Target, the epsilon subunit of ATP synthase F1 from the Patescibacteria group (possibly a single domain of it): MNKLSLKIITIDKIAFEGEAIAVTVPAKDGLITVYANHTPLISVLSSGVISVKKENEEKTDFKISEGVLEVRQGSNVLVLTDKAEVLIKAS

Starting binder, a nanobody of 118 residues: QVQLQESGGGLVQAGGSLRLSCAASAASGTILLMGWYRQAPGKERAAAAAAYKDYFFRAADSVKGRFTISRDNAKNTVYLQMNSLKPEDTAVYYCAALALDGPLQRYWGQGTQVTVSS

Folding the sequences together gives this model.
């Protein structure tokens, strides 16, 4: 599958920078899942969990505070948030 | 490169208001986020408020309800309206920007002093 570029950014640091198959975010009106080649989109995010799906079914989750999702041209996806912490899970 | 110019600081009595401005100029790249940090004497610099375009506005818990950030995208300028000021708000207030032009980079202004007298 095609990949997107994801950056999860706080005012203090870059919490994540890498490629993904899909990213699922807690938008104000419900979950949004973004794949590569998604049309441009800006959405406000609530506190919750961002789920990043990588190749080989691997997933990484981040607990975030409120923020914003921006899907840009060229499969570039940005998440801006106040806080982002990796949620470590067994495989 | 991004250059930031703060203004609007000064001396104010407790309970008063100030409005800070930060104008940004960029030679290249895209300014994603603009915000305000503050550094009180003897303390670490801490985030006070942040704005992403006209969609996402956040204030730190310590100033929530008293400070409001806004942004004029046409002028690449952010404003921090500070109401109900307290002596503990005394600090140097720095404008900061995160810009994307290839790598993501953070830029800082020179700072503007805010002093709140009792």

The site is formed by strands of the target and their adjoining loops. It offers hydrophobic side chains, including I9, I11, I14, I42, V68, L78 and L80, alongside the acidic D12, E66, E70 and D82. Residues are numbered sequentially along each chain, not by an antibody scheme.

In the starting complex, the binder's CDR1 rests L32 against target L78 and L33 against target I11, while framework residue Y37 hydrogen bonds to target D12 and the backbone of I11. In CDR2, Y52, Y55 and F56 cover a surface that includes target I42, V68 and L80. The same loop forms salt bridges from K53 to target E70 and from R58 to target E66 and D82. In CDR3, L104 lies against target I9 and I14, and R106 hydrogen bonds to the target backbone at I11 and D12.

Every structure and outcome here comes from computation, not from a laboratory measurement. Each mutant carries one substitution in the binder and is compared with the baseline, the best design up to that point.

G35D, in CDR1, is a far poorer predicted binder than the starting design. The glycine only grazes target I11, and with aspartate in its place the binder can no longer be positioned reliably on the target. A likely reason is that a side chain has little room here, and a carboxylate is costly to bury beside an isoleucine. The glycine stays.

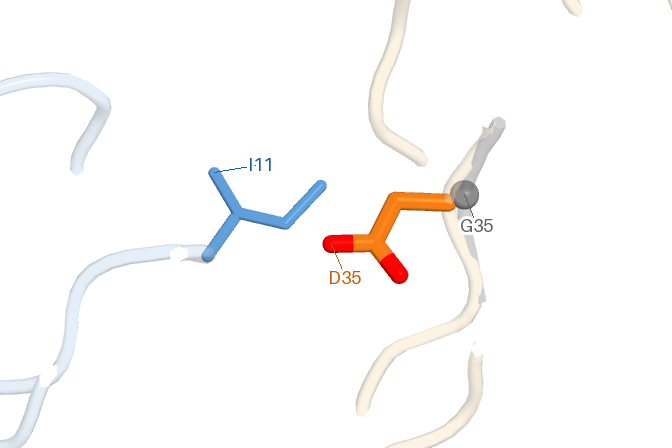
G35D laid onto the earlier pose near target I11, with the old side chain gray, the new one orange and target residues blue, as in all the close-ups. Dashes in these pictures mark polar contacts in a single prediction; only those that persist from model to model count as bonds in the text.

I31E, also in CDR1, scores above the baseline. The isoleucine has no consistent partner, whereas the glutamate lies against target R72, a plausible neighbor for an acidic side chain, although no salt bridge appears in this model.

The pose also shifts. Binder F57 meets target L80, A59 meets target I11, and R58 gains a backbone hydrogen bond with target D82. Meanwhile, binder L32 and L33 leave their partners and R106 loses its bond to the backbone of target D12. The benefit may owe as much to this resettling as to the new local contact. I31E becomes the baseline.

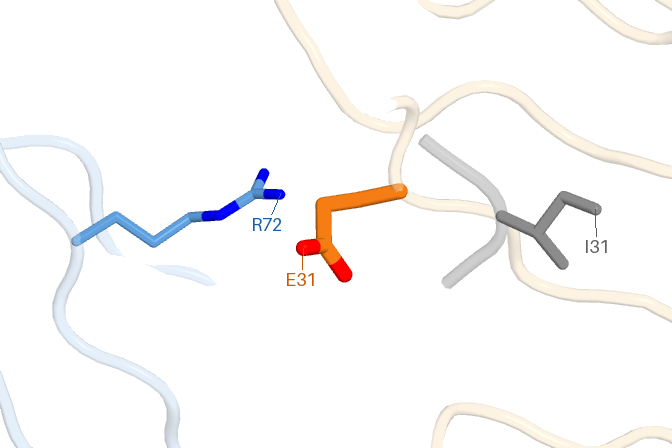
I31E beside target R72.

R58H, in CDR2, leaves predicted binding about where it is. Histidine keeps the backbone hydrogen bond with target D82, though neighboring A59 loses touch with target I11. In the shifted pose, arginine's long, charged side chain appears to add little. The substitution is not kept.

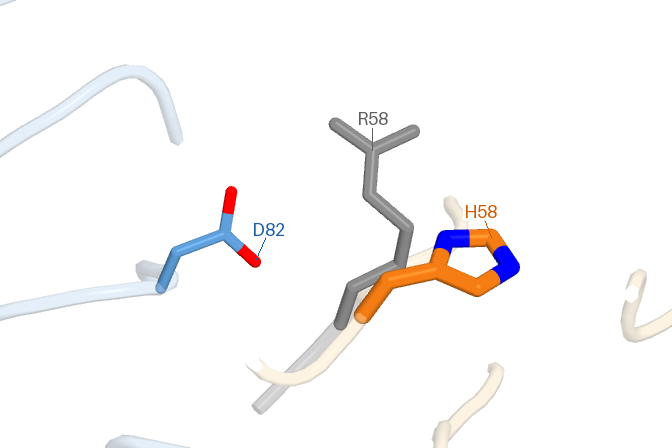
R58H next to target D82.

Y55M is predicted to diminish binding sharply. This CDR2 tyrosine sits against target I42 and V68, and the methionine mutant yields no trustworthy arrangement of the complex. Methionine is hydrophobic too, so the patch probably needs something more specific, such as the broad, rigid face of an aromatic ring.

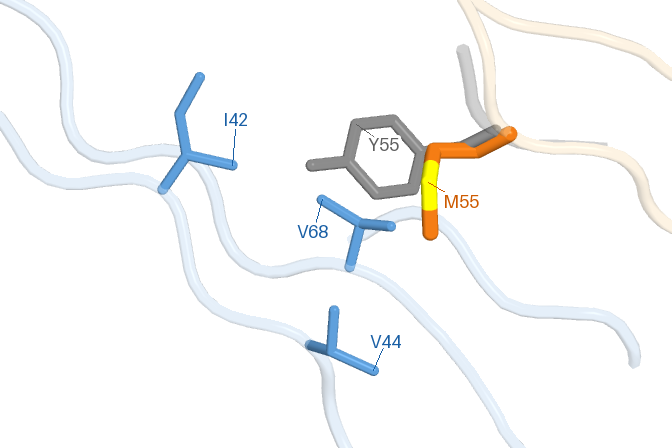
Y55M with target I42, V44 and V68.

A59I, further along CDR2, scores level with the baseline. Alanine touches target I11, but the larger isoleucine finds no lasting contact. The loop rearranges: binder F56 takes over target L80 and T81 from F57, Y55 gains a hydrogen bond to target E70, and R58 loses its backbone bond with target D82. These gains and losses seem to cancel, and the baseline is unchanged.

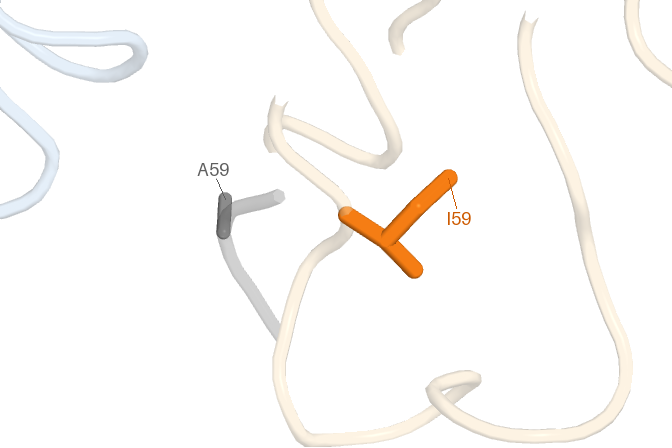
A59I, with the old binder laid onto the new pose and no target residue near enough to draw.

A50Y is a poorer predicted binder. The CDR2 alanine already contacts target I11, and tyrosine extends that contact to T10. Binder Y55 gains a bond to target E70 and F56 reaches target G67 and V68, but F57 comes away from target L80 and T81, and the backbone bond between R58 and target D82 disappears. The ring may be too bulky for this spot, winning local contact at the expense of the loop's fit. Alanine is retained.

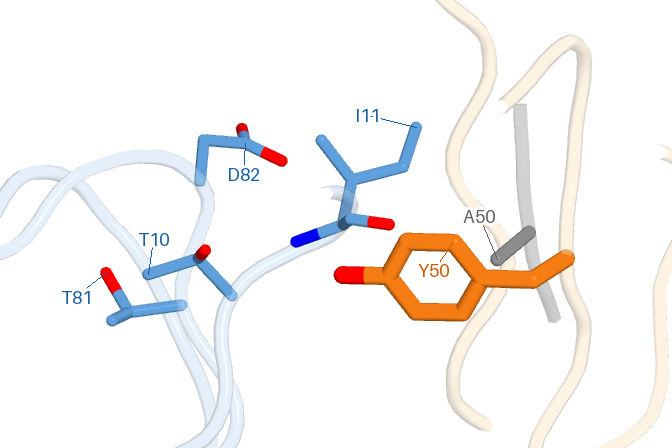
A50Y among target T10, I11, T81 and D82.

A59Y makes no appreciable difference to predicted binding. Despite its size, the tyrosine only brushes target I11. The loop responds as it does to isoleucine, with binder F56 replacing F57 on target L80 and T81, Y55 bonding to target E70 and R58 releasing target D82. Bulk at position 59 seems to be accommodated without being useful, so the substitution is set aside.

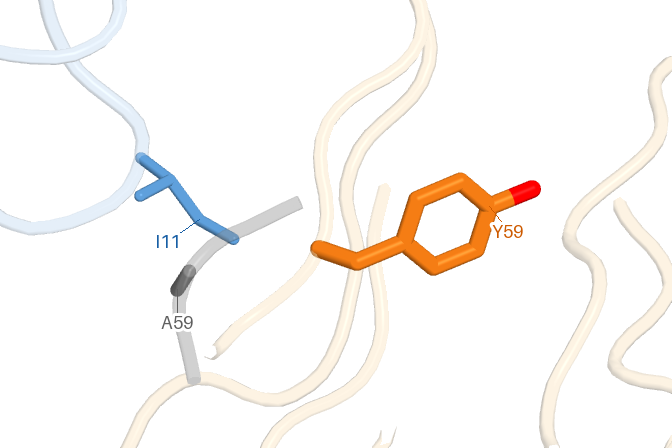
A59Y near target I11, with the old binder laid onto the new pose.

L98D, in CDR3, scores below the baseline. Leucine rests on target I9, while aspartate makes no dependable contact, and binder E31 also slips away from target R72. A short, charged side chain is a poor partner for isoleucine, so the lost hydrophobic contact is the likely cause. L98 stays.

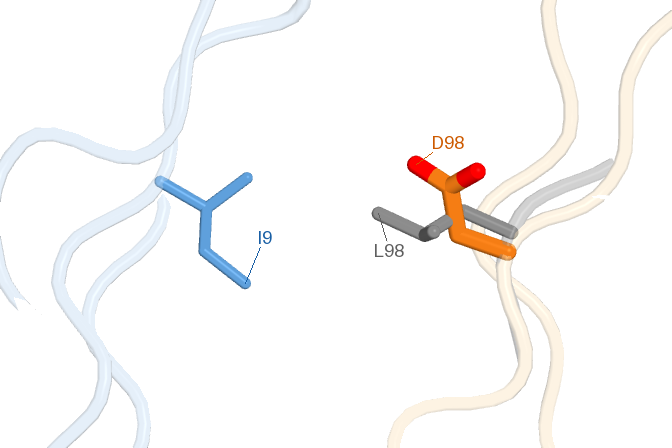
L98D beside target I9.

A59G is predicted to boost binding. The alanine's contact with target I11 gives way to only a faint approach to I11 and D12, and no other contacts change, so the contacts do not explain the gain. Glycine's backbone freedom may let this stretch of CDR2 settle more comfortably. The baseline becomes I31E+A59G.

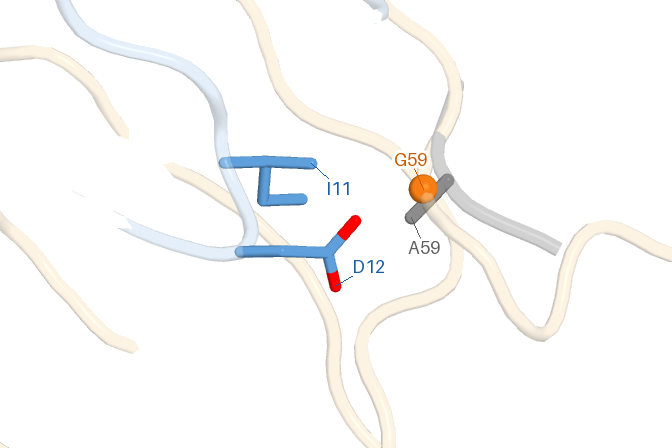
A59G near target I11 and D12.

L104P, in CDR3, is a poorer predicted binder than this baseline. Leucine spans target K7, I9 and I14. Proline keeps K7 and I14 and picks up E17, but no longer reaches I9. As with L98D, the decline accompanies lost contact with that isoleucine, although proline's constraint on the backbone could also contribute. The leucine is kept.

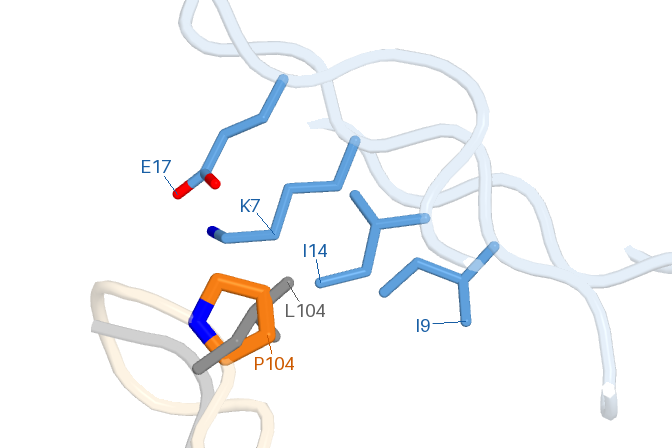
L104P with target K7, I9, I14 and E17.

G59N scores about the same as the baseline. Asparagine gives up glycine's marginal approach to target I11 and D12 and finds no regular partner. Once more, binder F56 replaces F57 on target L80 and T81 and Y55 bonds to target E70, while Y37 loses its packing against target I11. The outcomes at position 59 follow no simple rule of size, and none shows a benefit from a side chain touching the target. Glycine remains.

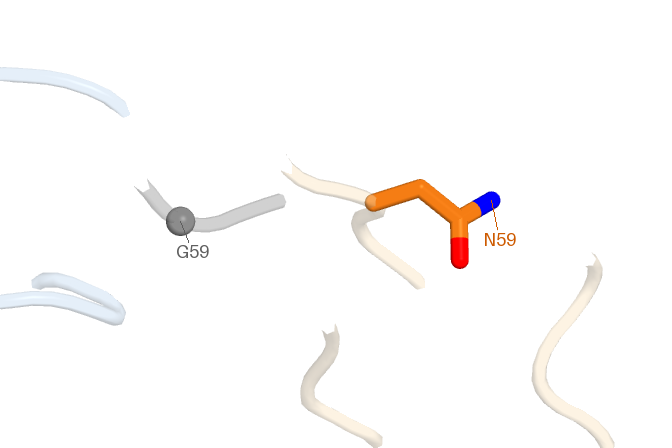
G59N, with the old binder laid onto the new pose and no target residue within drawing range.

Y55W neither raises nor lowers predicted binding noticeably. Tryptophan keeps the contact with target V68 and exchanges I42 for V44. Set beside Y55M, this suggests that the hydrophobic patch wants an aromatic ring, with some latitude in its size and no strict need for tyrosine's hydroxyl. The baseline keeps Y55.

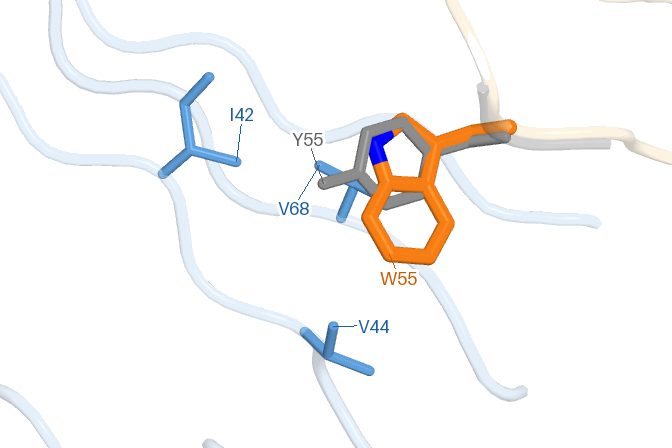
Y55W against target I42, V44 and V68.

L104R scores far below the baseline. Arginine abandons the leucine's partners, target K7, I9 and I14, and forms a salt bridge with target E17. Binder E31 gains a salt bridge with target R72 as well, but L98 loses target I9, L100 loses target L78, and Y52 no longer rests against target E70. The new charge pairs evidently do not repay the lost packing. Both substitutions at 104 point to the value of a hydrophobic side chain that reaches I9, and leucine stays.

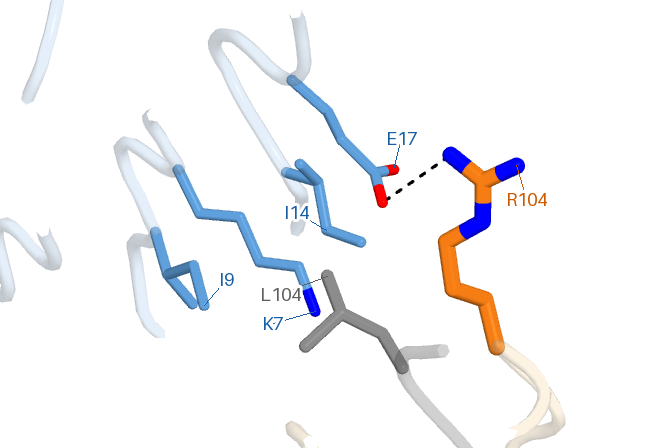
L104R with target K7, I9, I14 and E17.

With F57P, in CDR2, predicted binding falls steeply. Proline still touches target L80 and T81, as phenylalanine does. Binder A47 loses target I11 and R58 trades its backbone bond with target D82 for simple packing, while L33 regains target I11 and Y37 regains its bond to target D12.

These exchanges alone do not account for so large a drop, since the D82 bond is also lost harmlessly in A59I and A59Y. Proline covers less surface than phenylalanine, lacks a backbone NH and restricts the chain, any of which could matter. F57 is retained.

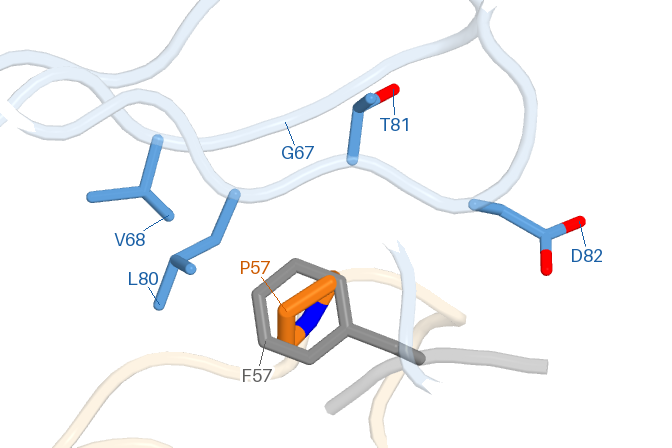
F57P with target G67, V68, L80, T81 and D82.

R58N is an equivalent predicted binder to the baseline. Like histidine, asparagine preserves the backbone hydrogen bond with target D82, again suggesting that the positive charge is dispensable in this pose. The substitution is not carried forward.

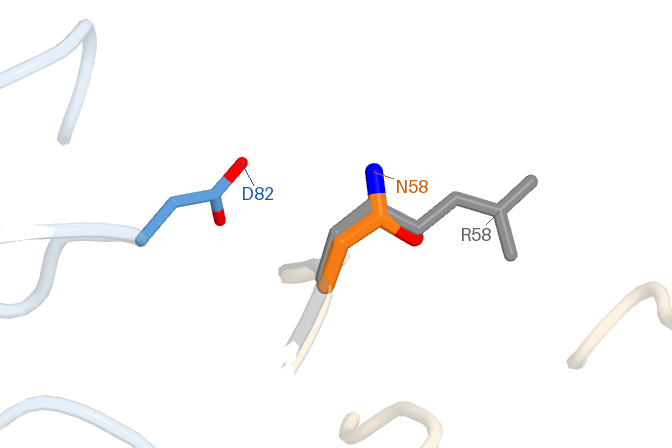
R58N next to target D82.

D101W, in CDR3, is a better predicted binder. The aspartate forms a salt bridge with target R72, whereas tryptophan spreads across target E70, R72, N76 and L78. Its broad ring suits a leucine flanked by polar residues, whose own hydrocarbon portions offer further surface.

Target R72 is not left unpaired, because binder E31 now forms a salt bridge with it. Binder L100 also gains a backbone hydrogen bond with target K7. The wider packing and new bonds seem to outweigh a potentially repulsive approach of binder K53 to target R72. D101W joins the baseline.

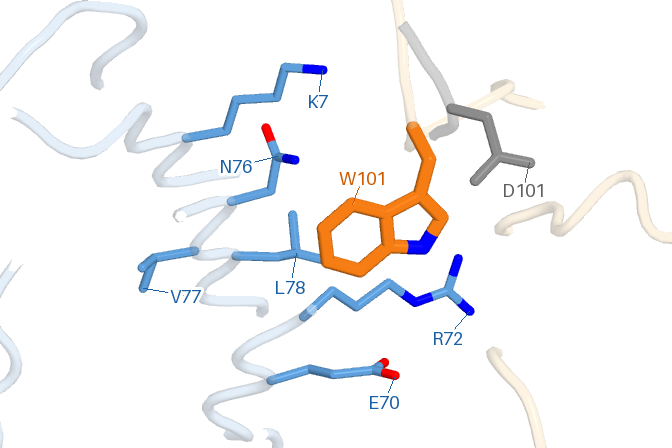
D101W with target K7, E70, R72, N76, V77 and L78.

R58A scores on a par with the new baseline. The backbone hydrogen bond with target D82 survives even with alanine, whose side chain cannot hydrogen bond at all. Together with histidine and asparagine, this indicates that position 58 contributes through its main chain. The arginine is left in place.

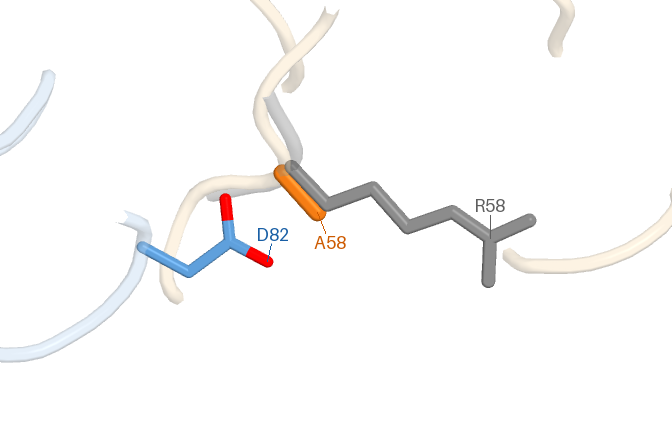
R58A next to target D82.

The best design overall is I31E+A59G+D101W, a far better predicted binder than the starting nanobody, with a confidently modelled interface.

Its sequence is: QVQLQESGGGLVQAGGSLRLSCAASAASGTELLMGWYRQAPGKERAAAAAAYKDYFFRGADSVKGRFTISRDNAKNTVYLQMNSLKPEDTAVYYCAALALWGPLQRYWGQGTQVTVSS

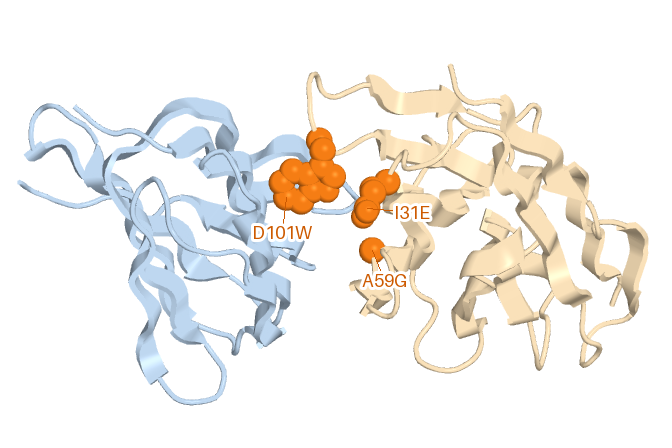
The whole final complex, with the target pale blue, the binder pale orange and the side chains that differ from the start shown as orange spheres.

For this target, the predictions favor a binder that covers the exposed hydrophobic residues with well-fitted side chains. In CDR2, that means an aromatic ring at 55 over target V68 and I42 or V44, and phenylalanine at 57 against target L80 and T81. In CDR3, it means leucines at 98 and 104 over target I9 and its neighbors, and tryptophan at 101 across target L78 and R72. Around target I11, they favor keeping the small G35 and A50, with glycine at 59.

Polar contacts complete the modelled interface. An acidic residue at 31 pairs with target R72, binder Y52 and K53 engage target E70, and Y37 bonds to the backbone of target I11. Backbone hydrogen bonds link L100 and G102 to target K7 and position 58 to target D82, and the side chain at 58 can vary. The predictions disfavor charges at 35, 98 and 104, a bulky ring at 50, methionine at 55, and proline at 57 or 104. Above all, they argue against giving up the hydrophobic cover over target I9 and I14 for the sake of a salt bridge.